The target is a DUF4286 domain-containing protein from Elizabethkingia, possibly a single domain of it: MSVLSVTFHVESKVQPQWYDFLEKEFPGLIENLYDLEKYIFSEVSSSYIDEGKNYNLLMIFGDHEIRAGFLLNEMQNLSEIIHGKFSQEEVMIFITELNPITKKL

The starting binder is a nanobody of 125 residues, numbered sequentially rather than by an antibody scheme: QVQLVESGGGSVQAGGSLRLSCAASGNISSLGAVGWFRQGPGKEREGVASILLKYGLTYYTDSVKGRFTISQDNAKNTIYLQMNSLKPEDTAMYFCAGSDDDSGLSLRPSFFDYWGRGTQVTVSS

The predicted pose of the binder on its target:
């Protein structure tokens, strides 16, 4: 099991368009990603964010090689779909690899 | 402290190509991200392309998509900007920028900590 954390920082001025994107397009985008075993998509709760909101896509892969293949082949496509709708100033993308130490699912 | 030095600028006719290089005084692989920016006469500095080095993820501003390619040569400790199908509108001072952050894919100038002095690109009609 390996995990990829993708955080989207969304500026306040585009929140209505972002909510519309989440409702109409995001579900189809996620379901079309190759080799994705499970995911959780969440709004981030934080008192440290002064402007905008963060959203996290937590992706679970079968192993490190499958995650590496996703980073090589699918992550760029995901980024381009987001930035086809929103400029990088409107929606920023942050990527963190997570390696589980313990789990209970 | 990382020092960045751009090279490969010059004059070219429209439709031509140039390759810019960004070399680091230290190890460029210690950076998280590298970006190319440009500033034309009387204009604000704008982002052109960026690469998140850990993953090879790239972003391009719309006006250069399909014409410019950012890439990394690990063996030469260098980041390139391949500039094809150049237009007079591409005339600018080009800057290489680096960030210690290895997670974000951005063209915001405030994301970048280190800046080169620039190299001039002039595209004539």
């Amino acid at each position: 099991m390996s995990v990829l954390s993708v955080t989207f920082h969304v500026e306040s001025k585009v929140q209505p368009q972002w909510y519309d994107f989440l409702e109409k397009e995001f579900p189809g985008l996620i379901e079309n990603l190759y080799d994705l075993e499970k995911y959780i998509f969440s709004e981030v709760s934080s008192s440290y964010i002064d402007e905008g909101k963060n959203y996290n896509l937590l992706m679970i892969f079968g192993d490190h090689e499958i995650r590496a293949g996703f980073l090589l082949n699918e992550m760029q496509n995901l980024s381009e779909i987001i930035h086809g709708k929103f400029s990088q100033e409107e929606v920023m993308i942050f990527i963190t690899e997570l390696n589980p130490i313990t789990k209970k699912l | 402290q990382v020092q960045l030095v751009e090279s490969g600028g010059g004059s070219v006719q429209a439709g031509g190509s140039l390759r810019l290089s960004c070399a680091a005084s230290g190890n460029i692989s210690s950076l998280g991200a590298v970006g190319w920016f440009r500033q034309g006469p009387g204009k604000e500095r704008e982002g052109v392309a960026s690469i998140l080095l850990k993953y090879g993820l790239t972003y391009y501003t719309d006006s250069v998509k399909g014409r410019f390619t950012i890439s990394q040569d690990n063996a030469k400790n260098t980041i390139y900007l391949q500039m094809n199908s150049l237009k007079p509108e591409d005339t600018a001072m080009y800057f290489c920028a680096g960030s210690d952050d290895d997670s974000g894919l951005s063209l915001r100038p405030s994301f970048f900590d280190y800046w080169g002095r620039g190299t001039q690109v002039t595209v004539s009609s």

The site on the target spans helical residues from L71 to H83, the loop residues Q88 and E89, and a strand from M92 to E97. The binder's CDR2 lies against the helical surface and reaches E97, while its CDR3 pairs with the strand, backbone to backbone, and contacts the loop. All structures and binding effects here are predictions drawn from computer models, not measurements.

What does S106G do in CDR3, where the serine only grazes the target's Q88 and M92? The modelled interface improves. G106 makes a backbone hydrogen bond to Q88, perhaps because glycine lets the loop bend toward it. This mutant becomes the running best.

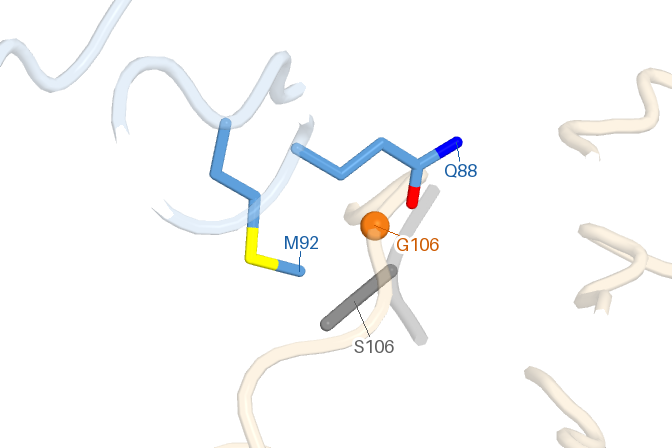
S106G is shown with the target's Q88 and M92, with the old side chain gray, the new one orange and target residues blue. The close-ups each come from a single predicted structure, whose polar contacts are dashed; the description keeps to bonds found in a majority of the models.

The binder's S50, in CDR2, makes only slight contact with the target's Q88, so how does S50R fare? It is strongly disfavored by the calculation and is dropped. The mutant has no reliable pose, so contacts cannot explain the result, though arginine may be too large for this spot.

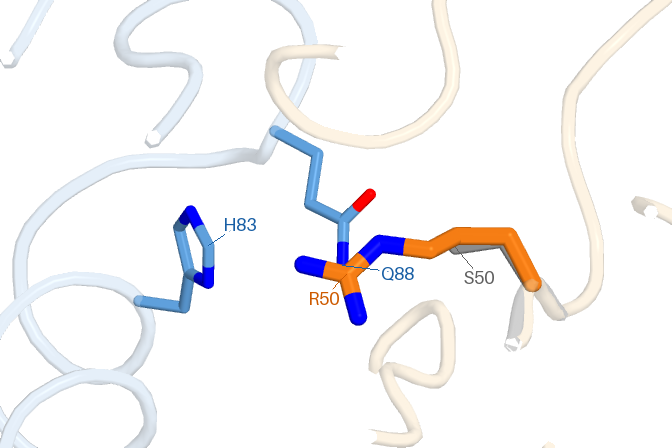
S50R is laid onto the earlier design's pose, near the target's H83 and Q88.

What follows from L57R, which replaces a CDR2 leucine resting on the target's M75 and Q76? The modelled interface deteriorates sharply, and the leucine stays. No trustworthy pose emerges, but a charged group plausibly suits this partly nonpolar surface poorly.

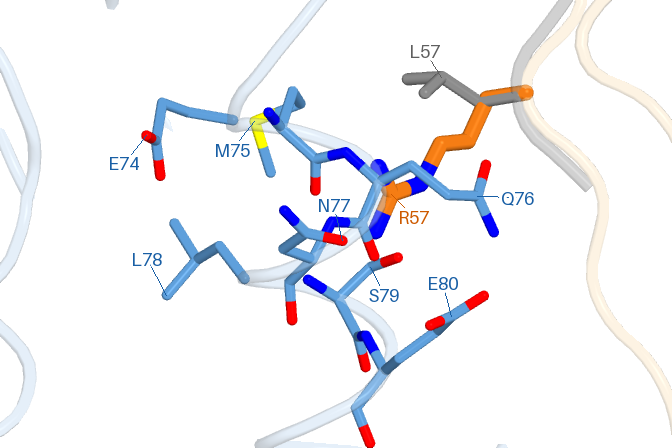
L57R is laid onto the earlier design's pose, beside target residues E74 to E80.

How does L57M do against the same target residues, M75 and Q76? It is predicted to weaken binding and is set aside. M57 keeps M75 and reaches I95 but leaves Q76, while the binder's R108 gains a hydrogen bond to the Q88 backbone. Nonpolar character alone seems insufficient, and leucine's branched shape may fit better.

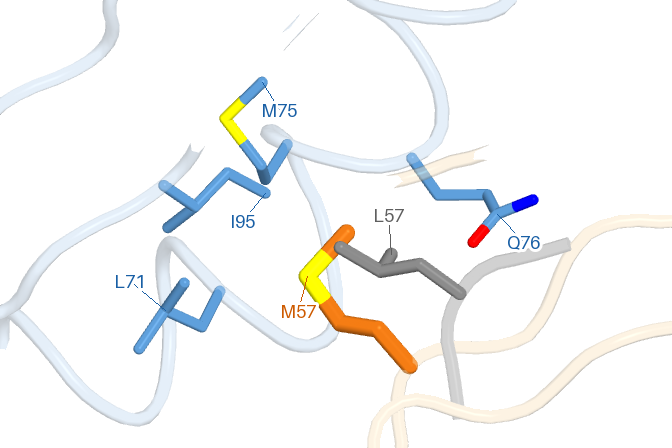
L57M is shown with the target's L71, M75, Q76 and I95.

In CDR3, G104 brushes the target's M92, I93 and F94. What is the effect of G104Y? It is predicted to boost binding greatly, and the mutant becomes the running best. Y104 lies against M92 and F94 and hydrogen-bonds to Q88. Elsewhere in the binder, L105 settles on I95 and R108 regains a starting salt bridge with the target's E11. The ring probably covers a nonpolar patch that glycine leaves bare.

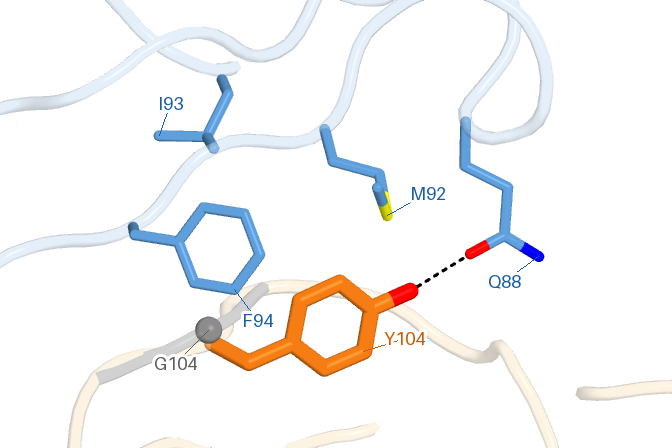
G104Y is shown with the target's Q88, M92, I93 and F94.

What happens when Y55R and G106N come together? The binder's Y55 packs against the target's L71, I95 and E97 and hydrogen-bonds to the E97 backbone, while G106 now only skims Q88. The pair is predicted to be very harmful and is discarded. No reliable pose is found. Charge beside L71 and I95 could be the cause, as could lost glycine flexibility, but the two cannot be separated.

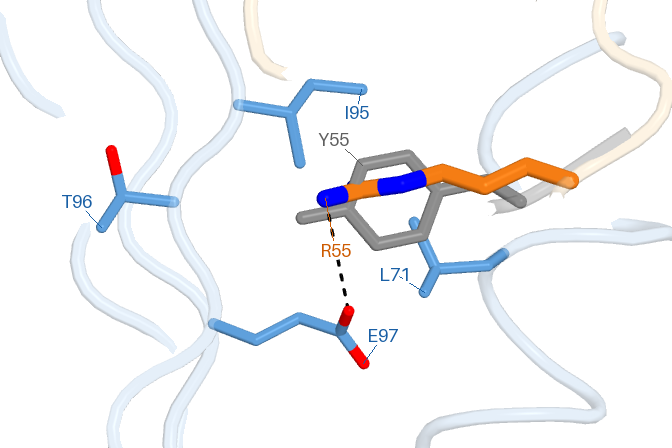
Y55R is shown with the target's L71, I95, T96 and E97.

The binder's R108 forms salt bridges with the target's E11 and E89, hydrogen-bonds with Q88 and the E89 backbone, and lies on M92. What does R108N change? It is predicted to be harmless, with no clear gain, so arginine stays. N108 keeps only the backbone hydrogen bond to Q88. The salt bridges apparently add little, as is common for charges exposed to water.

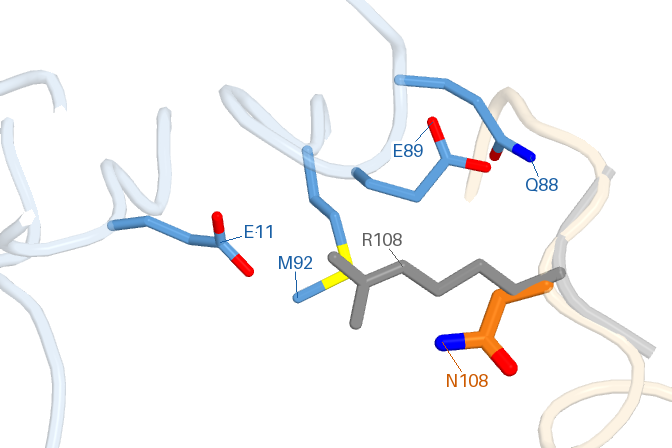
R108N is shown with the target's E11, Q88, E89 and M92.

How does Y59F affect a CDR2 ring that sits against the target's H83 and Q88? The modelled interface is about as good as before, and the running best is unchanged. F59 covers the same residues, although R108 loses its salt bridge with E89. The hydroxyl seems dispensable here.

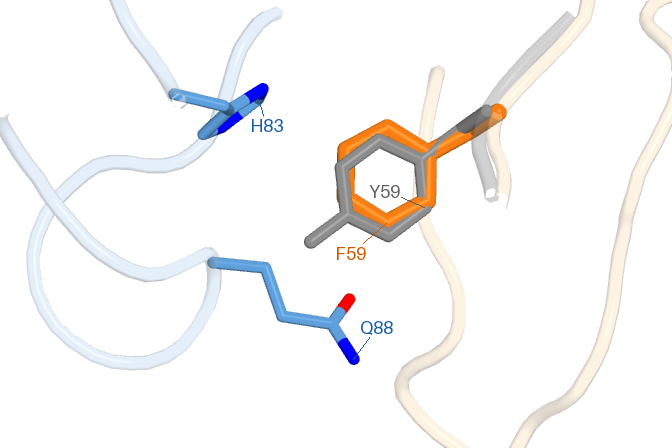
Y59F is shown with the target's H83 and Q88.

The binder's L57 now touches the target's M75, Q76 and I95, so what comes of L57N? It is predicted to diminish binding severely and is not kept. N57 shifts to L71, touching it and hydrogen-bonding to its backbone, and Y59 gains a hydrogen bond to H83. However, the leucine's packing is gone, along with T58's backbone bond to Q76 and R108's salt bridge with E89. New polar contacts apparently cannot replace leucine's fit.

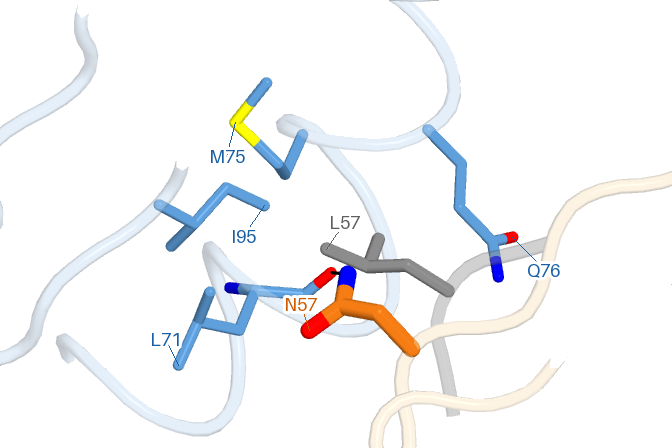
L57N is shown with the target's L71, M75, Q76 and I95.

What about Y55M with L107S? The binder's Y55 lies on the target's L71, I95 and E97 and bonds to the E97 backbone, while L107 hydrogen-bonds to Q88 through its own backbone. The pair is favored by the calculation and becomes the running best. M55 keeps the packing without the hydrogen bond, and S107 adds a side-chain bond to Q88. R108 moves against Q88, giving up its links to E11 and E89. The serine's bond may help, but neither mutation can be credited alone.

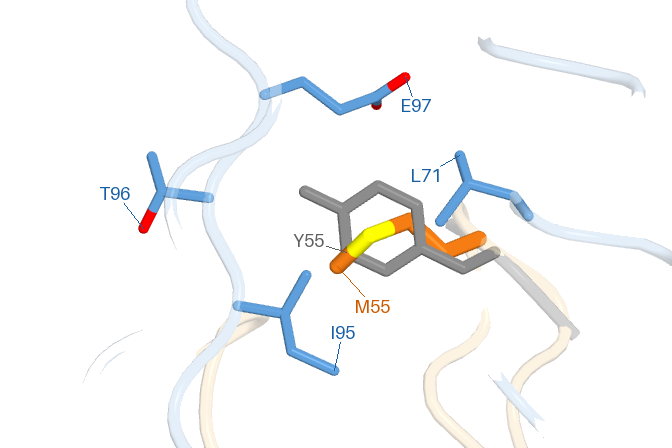
Y55M is shown with the target's L71, I95, T96 and E97.

Does D102N matter, at a CDR3 position that scarcely reaches the target's I95? It is predicted to be neutral, and the aspartate remains. N102 is just as peripheral, so the charge probably has little role in this interface.

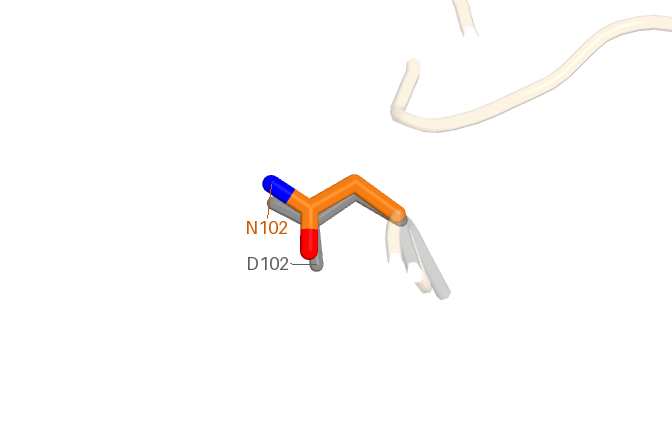
D102N is shown with no target residue close enough to be drawn.

The binder's Y104 covers the target's M92 and F94 and hydrogen-bonds to Q88. How does Y104I compare? The modelled interface deteriorates, so tyrosine is retained. I104 touches only F94. Nearby, S107 loses its side-chain bond to Q88, R108 trades M92 for E89, and the binder's F111 comes off F94. Tyrosine seems to support its neighbors' contacts as well as making its own.

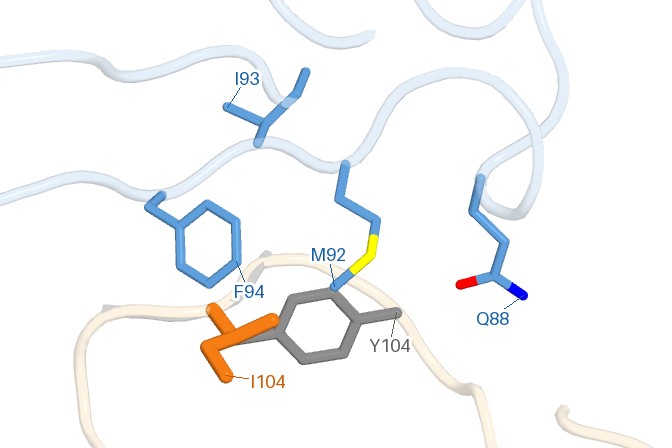
Y104I is shown with the target's Q88, M92, I93 and F94.

What does Y104V do in place of that same tyrosine, with its contacts to the target's Q88, M92 and F94? It is predicted to weaken binding greatly and is also dropped. V104 reaches only F94, while R108 leaves M92 and F111 leaves F94. Valine may cover even less surface than isoleucine, though the contacts alone do not explain the larger loss.

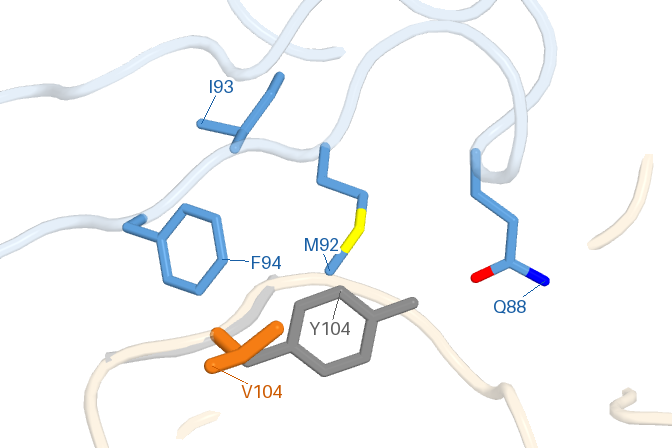
Y104V is shown with the target's Q88, M92, I93 and F94.

The binder's R108 now rests on the target's Q88 and M92, with a backbone hydrogen bond to Q88. What is the result of R108K? The calculation has no clear preference, and arginine stays. K108 reproduces these contacts. Together with R108N, this suggests that the backbone matters more here than the side chain.

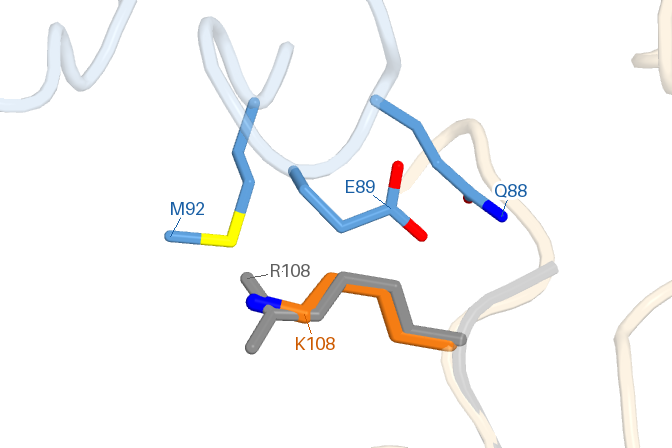
R108K is shown with the target's Q88, E89 and M92.

In CDR3, S103 pairs with the backbone of the target's I95, so how does S103L fare? It is predicted to be harmful and is not carried forward. L103 keeps the backbone bond and adds packing on T96, so the contacts do not explain the loss. A bulky side chain might strain the loop.

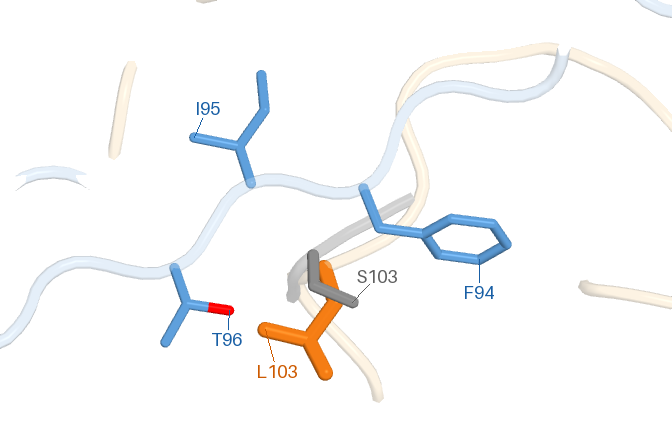
S103L is shown with the target's F94, I95 and T96.

What do M55F and D102Q do together, given that the binder's M55 lies on the target's L71, I95 and E97 and D102 hardly meets I95? Predicted binding is essentially unchanged, and the running best stands. F55 covers the same residues and Q102 stays at the margin, while L57 loses a contact with L71. Position 55 appears to accept several large, mostly nonpolar side chains.

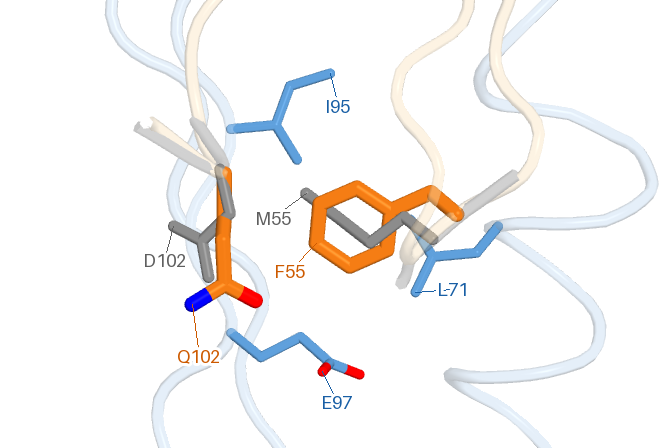
M55F and D102Q are shown with the target's L71, I95 and E97.

The binder's S107 hydrogen-bonds to the target's Q88 through both backbone and side chain. What does S107R bring? It is heavily disfavored by the calculation, so serine stays. R107 keeps the backbone bond and lies against Q88 but loses the side-chain bond, while R108 gains bonds to the Q88 and E89 backbones. Leucine also lacks that side-chain bond, so arginine's length or charge may account for much of the penalty.

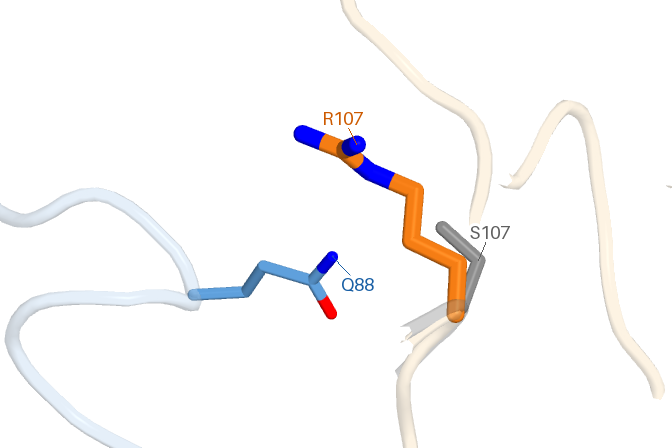
S107R is shown with the target's Q88.

The best design overall carries Y55M, G104Y, S106G and L107S. It has a confidently modelled interface and is predicted to bind far better than the starting nanobody: QVQLVESGGGSVQAGGSLRLSCAASGNISSLGAVGWFRQGPGKEREGVASILLKMGLTYYTDSVKGRFTISQDNAKNTIYLQMNSLKPEDTAMYFCAGSDDDSYLGSRPSFFDYWGRGTQVTVSS

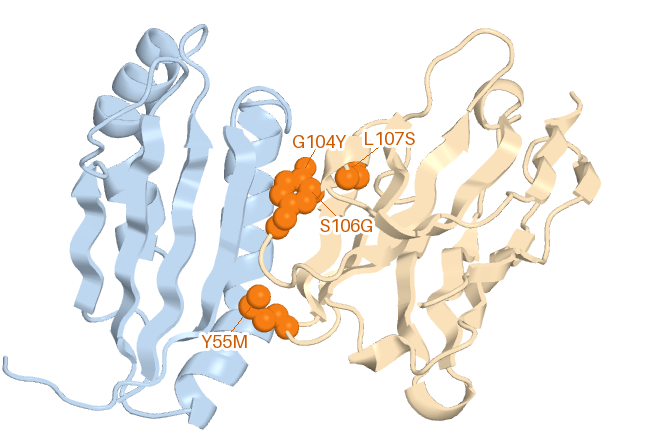
The final complex is shown with the target pale blue, the binder pale orange and the side chains that differ from the start as orange spheres.

For this target, the predictions favor a CDR3 whose positions 103 and 105 pair with the backbone of the target's I95 and I93, with tyrosine at 104 covering M92 and F94 and bonding to Q88. They favor small residues around it: serine at 103, glycine at 106 and serine at 107, the last assessed only alongside Y55M. In CDR2, they favor leucine at 57 against the target's M75 and Q76, and accept a large, mostly nonpolar residue at 55 over L71 and I95 and either aromatic ring tried at 59. The binder's K54 and T58 retain polar contacts with E97 and Q76 but are untested, while positions 102 and 108 tolerate the changes tried.

The predictions argue against arginine at 50, 57 or 107, asparagine or methionine at 57, smaller aliphatic residues at 104 and leucine at 103. Y55R with G106N is also disfavored as a pair. Overall, they reward well-fitted nonpolar packing and hydrogen bonds to the target's Q88 more than salt bridges to E11 and E89.